Substitutions in a minibinder against an endospore appendage protein

A single glutamate stood out among the mostly small or nonpolar residues of the site considered here, a patch of strands and loops on an endospore appendages core domain-containing protein from Bacillaceae. Every structure and binding outcome below was computed, and none was measured.

Target sequence: MCGVYSDSGSACCPQAQIVQEEICGNINELLVAETLWEAPAGSYVSATFQVFNSASSAGSIVTAGDVVLTALPGNTVSESVNNPTLFTVTTLAGITGTYCITLYKRVLA

Starting binder sequence: HKKKKKLTRKEIAKIIAKAFKEIVENGKNAEEAEEAFDEFMDEFKENVDLDDEQEEYIEELFENFKDMIKEVFDLKKGGHS

Structure prediction before any mutation:
């Protein structure tokens, strides 16, 4: 979505055949290593995984898979990795939060 | 499948998270829960064929869950429910 028609190298108009996808959802129940996203190896170039834990939550949210993060109540944590394949979440009861996964993949030429 | 199975990161994460949940729910205090979790991890490593990368992954995951144990029991002491 570039708003500039410059041919001379606008940074916002990539021709690199990289597509961004974003997946977000709610975390509002007891989860035990719940897979929120997975893909075969090589499907994506990179990803940023983000988790927000509500200040009203009874405890932390722990992620696993390609990133291992702990989100304390009231905090947002995130991490980027190459070649992502798996994102899981573990919570205790009484957790409210959200997650977002920003994914980058190469489209066929 | 008569030998130790090689596990994927997904399977490792699920097994460890399930053990964490049970230990925290059954534990009386943080010290007992941490000891139980340490014992679980020792048994897990003895029963699963792990390479160096998997052991490093597990150690990182273990540290995060141990921190969560402390938080859970601190909240129980100072909070409701």
């Amino acid at each position: 979505m570039c708003g500039v028609y410059s041919d001379s190298g606008s940074a916002c108009c990539p021709q690199a055949q990289i597509v961004q996808e974003e997946i977000c959802g709610n975390i509002n129940e007891l989860l035990v290593a719940e897979t929120l996203w997975e893909a075969p190896a090589g499907s994506y170039v990179s990803a940023t995984f983000q988790v927000f834990n509500s200040a009203s939550s009874a405890g932390s949210i722990v992620t696993a898979g390609d990133v291992v993060l702990t989100a304390l109540p009231g905090n947002t944590v995130s991490e980027s990795v190459n070649n992502p394949t798996l994102f899981t979440v573990t919570t205790l009861a009484g957790i409210t939060g959200t997650y977002c996964i920003t994914l980058y993949k190469r489209v066929l030429a | 499948h008569k030998k130790k199975k090689k596990l994927t990161r997904k399977e490792i994460a699920k097994i460890i998270a399930k053990a964490f949940k049970e230990i925290v729910e059954n534990g009386k205090n943080a010290e007992e829960a941490e000891e139980a979790f340490d014992e679980f991890m020792d048994e897990f490593k003895e029963n699963v064929d792990l390479d160096d990368e998997q052991e490093e992954y597990i150690e990182e995951l273990f540290e995060n869950f141990k921190d969560m144990i402390k938080e859970v029991f601190d909240l129980k002491k100072g909070g409701h429910s």

The starting design, a helical minibinder of 81 residues, had no reliably predicted position on the target. Each mutant was made from the best design so far and compared with it. All substitutions were in the binder, and target residues are identified as such.

1. R9F+N64K was predicted to make no real difference to binding. Neither the aromatic ring added to helix 1 nor the positive charge added to helix 3 produced a settled complex, and the starting design was kept.

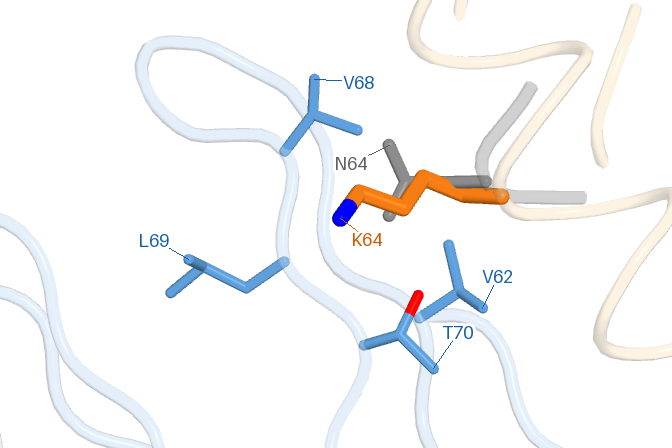
N64K near target Val62, Val68, Leu69 and Thr70, with the old side chain gray, the new one orange and target residues blue. Each close-up shows one of several predicted models, with close polar atoms joined by dashes; the text counts only contacts that most of the models share.

2. With R9Q+K21R+L61F+E71R, the binder was predicted to bind the target less readily. The substitutions spanned helices 1 and 3, but with neither design placed reliably, no contact could account for the decline. They were discarded.

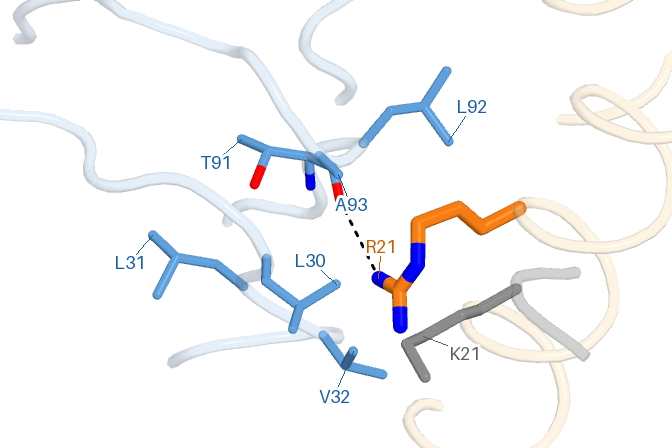
K21R near target Leu30, Val32, Thr91 and Leu92.

3. The modelled interaction of the A17S+M68Y mutant kept about the strength of the best design so far. Adding hydroxyl-bearing side chains to helices 1 and 3 left the binding mode unresolved, and neither was retained.

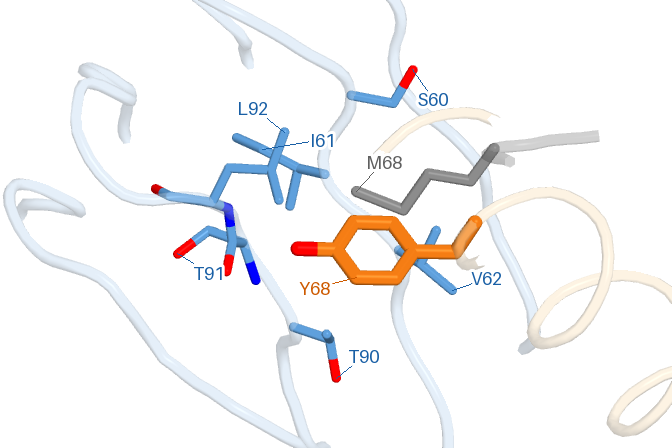
M68Y near target Ser60, Val62, Thr90 and Leu92.

4. Put simply, A13L was predicted to make the binder stick more tightly. A defined complex emerged, with Leu13 of helix 1 resting against target Ala33, Ala64 and Thr88. These short side chains probably left room for leucine to bury nonpolar surface beyond the reach of alanine. This became the best design so far.

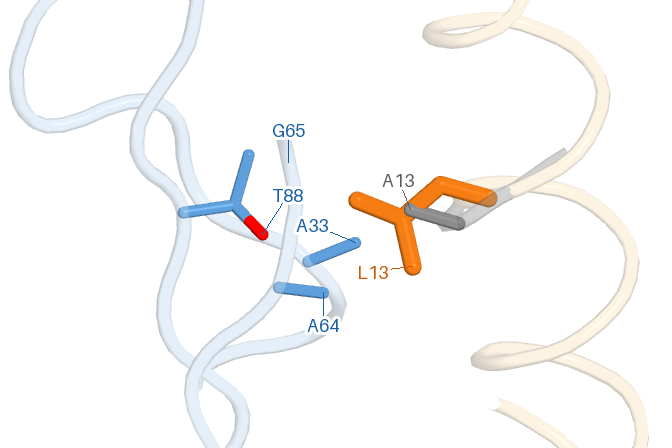
A13L beside target Ala33, Ala64, Gly65 and Thr88.

5. For L13Q+K18F+E60I+E71V, the model indicated severely impaired binding, and the defined complex disappeared. Glutamine put a polar amide in place of the nonpolar Leu13, while valine could not reproduce the hydrogen bond from Glu71 to target Ser60. Glu60 had lain against target Val68, and Lys18 had no lasting partner. The changes at 13 and 71 were plausible causes, though untested separately, and the mutant was dropped.

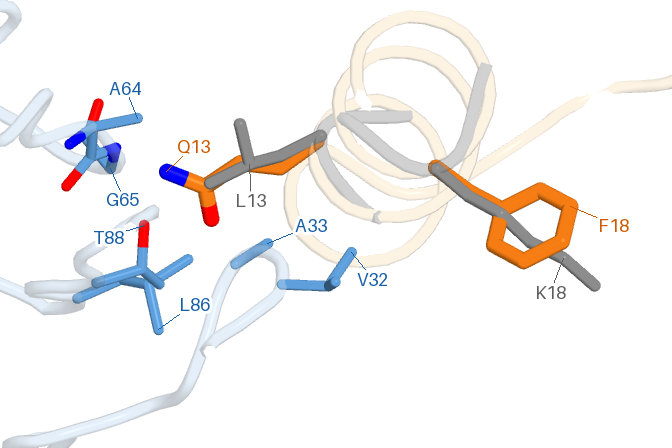
L13Q and K18F laid onto the earlier design's pose, near target Val32, Ala33, Ala64 and Thr88.

6. After A17I+E60K, the binder was expected to bind more loosely, and its placement became uncertain. Ala17 had only grazed target Val32 and Ala33, so a branched isoleucine may have been hard to accommodate there. The charge reversal at 60, beside target Val68, could not be assessed separately. The pair was rejected.

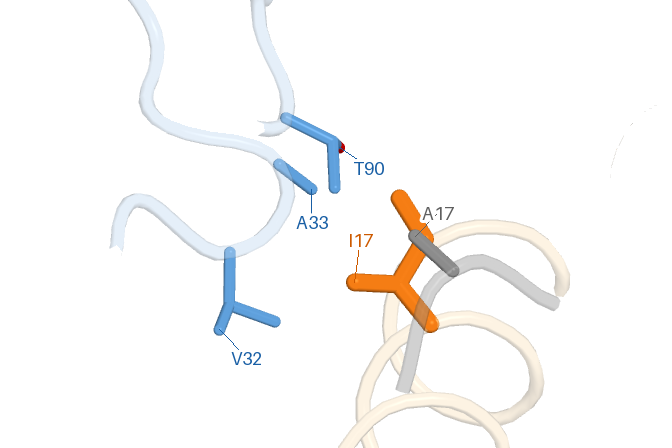
A17I near target Val32, Ala33 and Thr90.

7. N64D+M68V amounted to a large predicted loss for binding, with no dependable complex remaining. On helix 3, Asn64 had contacted target Val68, and Met68 had reached target Val62. Placing a charge beside one valine and withdrawing a long side chain from the other could each have been costly. Neither change was kept.

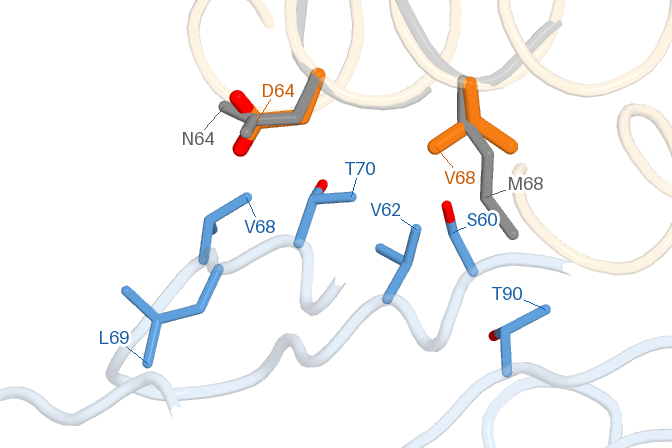
M68V and N64D laid onto the earlier design's pose, near target Val62, Val68, Leu69 and Thr70.

8. Carrying F20Y+D67I, the binder was predicted to bind far more readily. Neither original residue had a consistent partner, whereas Tyr20 lay against target Val32 and Thr90, and Ile67 brushed target Ser60 and Thr70. Elsewhere, Asn64 gained a hydrogen bond to the backbone of target Leu69, Met68 reached target Thr91, and Glu71 met target Gly59. Helix 3 appeared better seated, perhaps through the new tyrosine contacts, removal of the aspartate charge, or both. Both substitutions were carried forward.

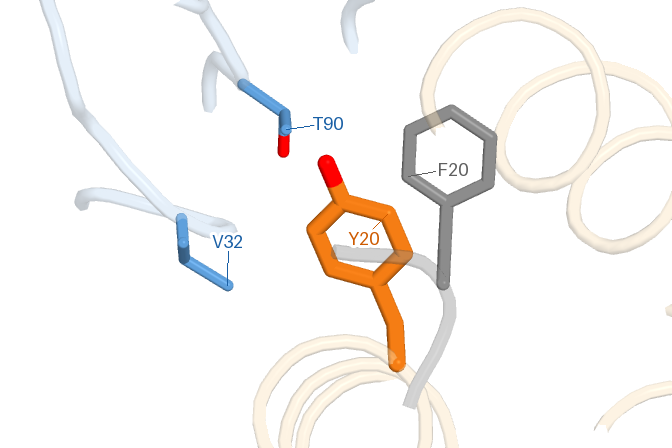
F20Y beside target Val32 and Thr90.

9. The computed interaction of the E71D+V72I mutant lost much of its strength against the best design so far. Glu71 had contacted target Gly59, Ser60 and Leu92, hydrogen-bonding to both the backbone and side chain of that serine. Asp71 retained only the leucine, suggesting that the same charge on a shorter stalk fell short. Ile72 met target Leu92 as valine had. Tyr57 and Leu61 also left target Val68, and Asn64 lost its bond to target Leu69. The mutant was set aside.

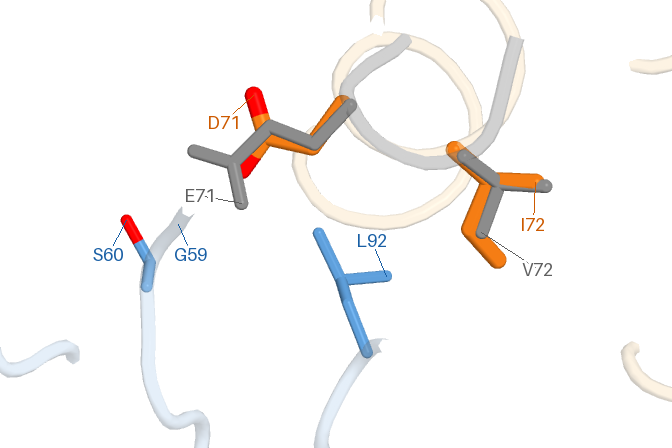
E71D and V72I near target Gly59, Ser60 and Leu92.

10. In short, K10Q+L13F was predicted to make the binder stick much less tightly, and no settled complex remained. Lys10 had formed a salt bridge with target Glu38 and leaned on target Leu86; neutral glutamine could not supply that charge pairing. Phenylalanine may also have been too bulky for the space occupied by Leu13. Both were discarded.

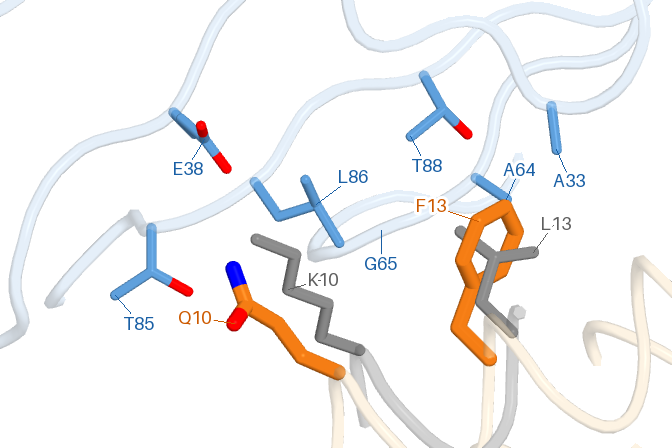
L13F and K10Q near target Ala33, Glu38, Ala64, Leu86 and Thr88.

11. The model's result for Y20T+E71Y was essentially unaltered binding. Thr20 lost the tyrosine's contacts, and Tyr71 exchanged the hydrogen bonds to target Ser60 for packing against target Gly59, Leu72 and Pro73. Asn64 and Leu75 let go of target Leu69 and Leu92, respectively. Meanwhile, Lys14 hydrogen-bonded to the backbone of target Val32, Ala17 settled against that valine, and Lys21 reached target Leu30. The gains apparently offset the losses, and the best design so far stood.

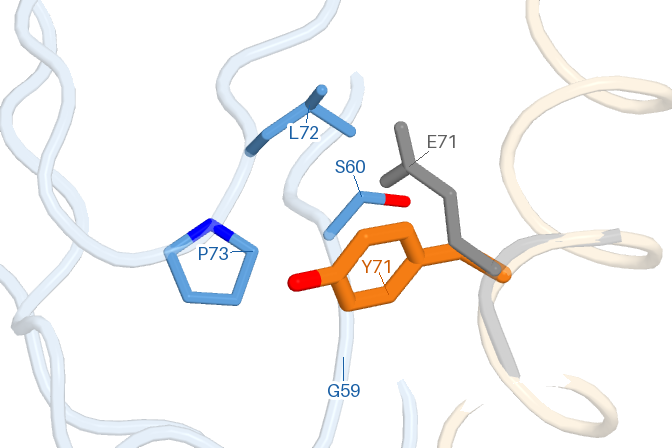
E71Y near target Gly59, Ser60, Leu72 and Pro73, with the old binder laid onto the new pose.

12. After R9K+A17M+N64K+M68Y, binding was predicted to be much looser, and the binder shifted on the target. Asn64 had hydrogen-bonded to target Leu69 and Thr70, whereas Lys64 merely lay against target Val68. Met68 had spanned target Val62, Thr90, Thr91 and Leu92, but Tyr68 met only target Val62 and Thr70. Position 9 remained peripheral. Although Met17 reached target Ala33 and Thr90, Leu13 and Tyr20 lost contacts. The larger side chains may have displaced the helices, and none was adopted.

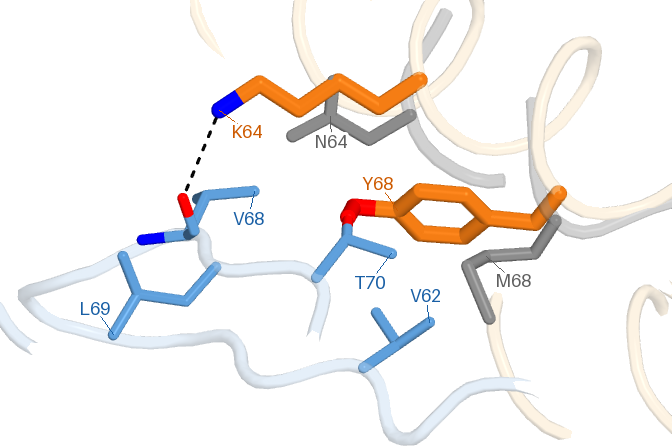
M68Y and N64K near target Val62, Val68, Leu69 and Thr70, with the old binder laid onto the new pose.

13. L13V+Y57F+L61R+I67S was, by prediction, a major setback for binding. The shorter Val13 kept target Ala64 and met target Leu86, but lost target Ala33 and Thr88. Without a hydroxyl, Phe57 lacked the tyrosine's hydrogen bond to the backbone of target Gly65, and it also left target Val68. Ser67 had no lasting contact, and Asn64 lost its bond to target Leu69. Arg61 added hydrogen bonds to the backbone of target Ala64, Gly65 and Asp66, seemingly too little to compensate. The mutant was rejected.

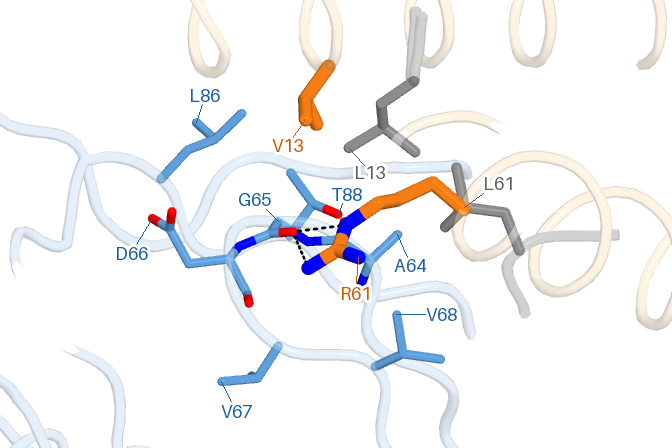
L13V and L61R near target Ala64, Gly65, Asp66, Val68 and Leu86.

14. With K10R+I23V+E60K+V72Y, the binder was expected to bind more readily. Arg10 preserved the salt bridge to target Glu38 and the contact with target Leu86. Lys60 still lay against target Val68, Tyr72 took over from valine at target Leu92, and position 23 stayed off the interface. Glu71 lost touch with target Leu92. These contacts did not explain the gain, although added positive charge may have suited the acidic target. All four were carried forward, including E60K, which had fared poorly alongside A17I.

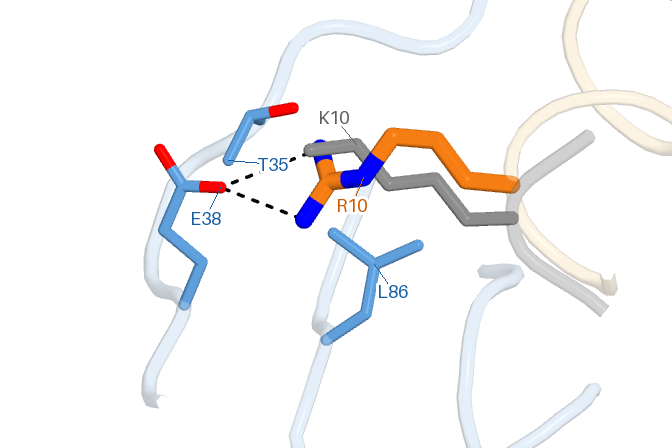
K10R near target Thr35, Glu38 and Leu86.

15. The predicted interaction of the R9S+Y20N+Y57V+K60I mutant fell far below that of the best design so far, with no reliable placement. Tyr20 had covered target Val32, and Tyr57 had engaged target Gly65 and Val68. Arg9 had been marginal, while Lys60 had also touched target Val68. Removing both rings was a plausible cause, though Tyr20 had been replaced without net cost in mutant 11. Nothing was retained.

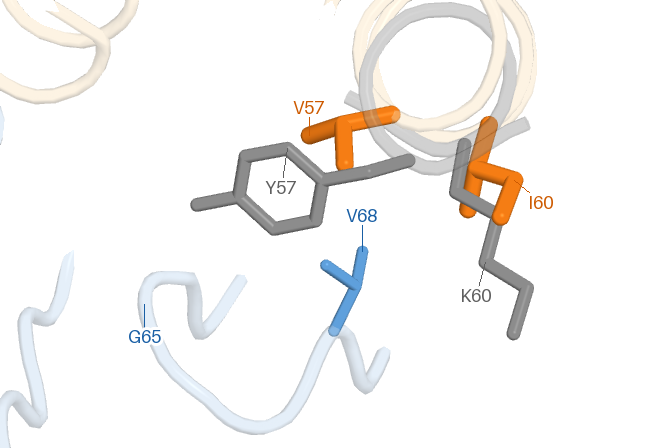
Y57V and K60I near target Gly65 and Val68.

16. Simply stated, Y57W+E71N made the modelled binder stick far less tightly. Trp57 kept the hydrogen bond to target Gly65 but left target Val68. Asn71 still hydrogen-bonded to target Ser60, while trading target Gly59 for target Leu72. Tyr20 moved from target Val32 to target Leu92, Leu75 lost that leucine, and Asn64 lost its bond to target Leu69. Preserving the substituted positions' hydrogen bonds thus seemed insufficient when the surrounding fit changed. The pair was dropped.

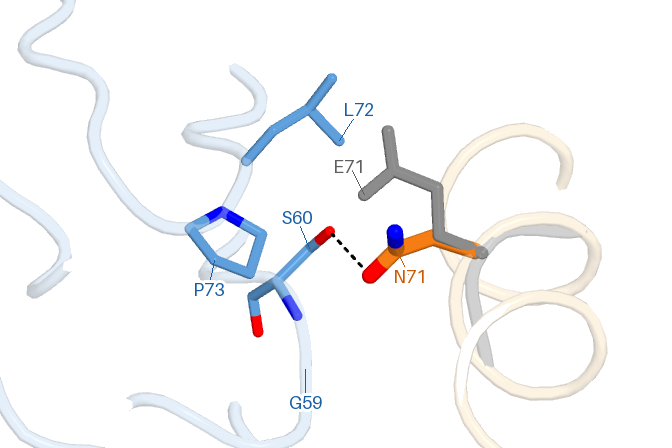
E71N near target Gly59, Ser60, Leu72 and Pro73, with the old binder laid onto the new pose.

17. For V24L+Q54K, the model returned practically unchanged binding. Neither position engaged the target consistently before or after, which probably explained the indifference, although Tyr20 picked up target Thr90. The best design so far was kept.

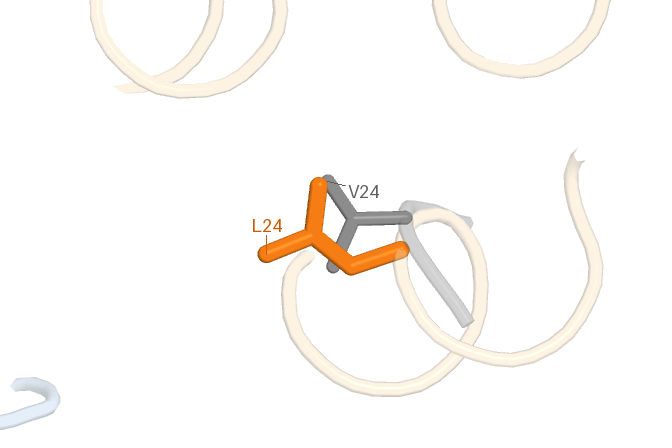
V24L, with no target residue close enough to be drawn.

18. After K14M, the binder was predicted to bind about as before. Lys14 had no lasting partner, and methionine only skimmed target Ala33, Thr35 and Thr88, presumably burying too little surface to matter. It was not adopted.

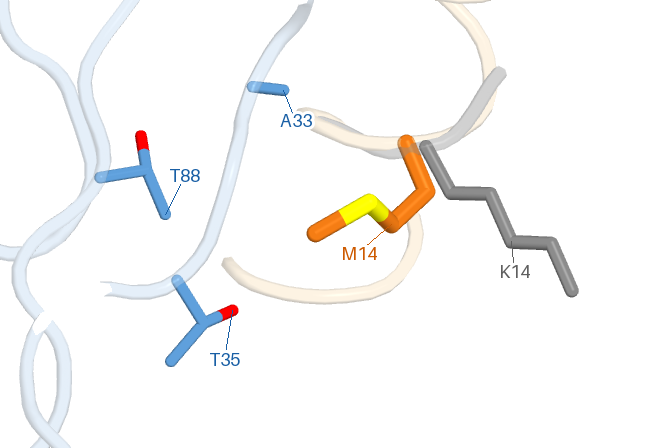
K14M near target Ala33, Thr35 and Thr88.

The best design overall was mutant 14, carrying K10R+A13L+F20Y+I23V+E60K+D67I+V72Y. It had a confidently modelled interface and was predicted to bind far better than the start.

Final binder sequence: HKKKKKLTRREILKIIAKAYKEVVENGKNAEEAEEAFDEFMDEFKENVDLDDEQEEYIEKLFENFKIMIKEYFDLKKGGHS

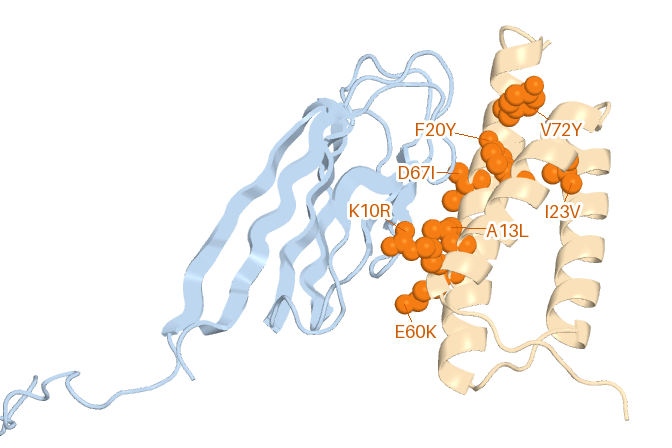
The final complex, with the target pale blue, the binder pale orange and side chains that differ from the start shown as orange spheres.

On helix 1, the predictions favored a long, positively charged side chain at 10, opposite target Glu38, and leucine at 13, against target Ala33, Ala64 and Thr88. A13L was the only gain traced to a single substitution. Alanine at 17 and tyrosine at 20, near target Val32, accompanied the best results, although threonine at 20 was tolerated together with Tyr71.

On helix 3, they favored Tyr57 and Asn64 for hydrogen bonds to exposed target backbone at Gly65 and Leu69, and a flexible, nonpolar Met68 across target Val62 and Thr90 to Leu92. Lys60 and Leu61 covered target Val68, Phe65 met target Thr90, and Tyr72 and Leu75 lay against target Leu92. Isoleucine was preferred at 67, on the fringe. Position 71 appeared to need reach, supplied by glutamate bonding to target Ser60 or by tyrosine packing nearby.

The predictions argued against removing the charge at 10, changing the size or polarity of Leu13, enlarging 17, replacing Tyr57, Asn64 or Met68, and shortening 71. Because those substitutions were tested in combination, each warning remained an inference.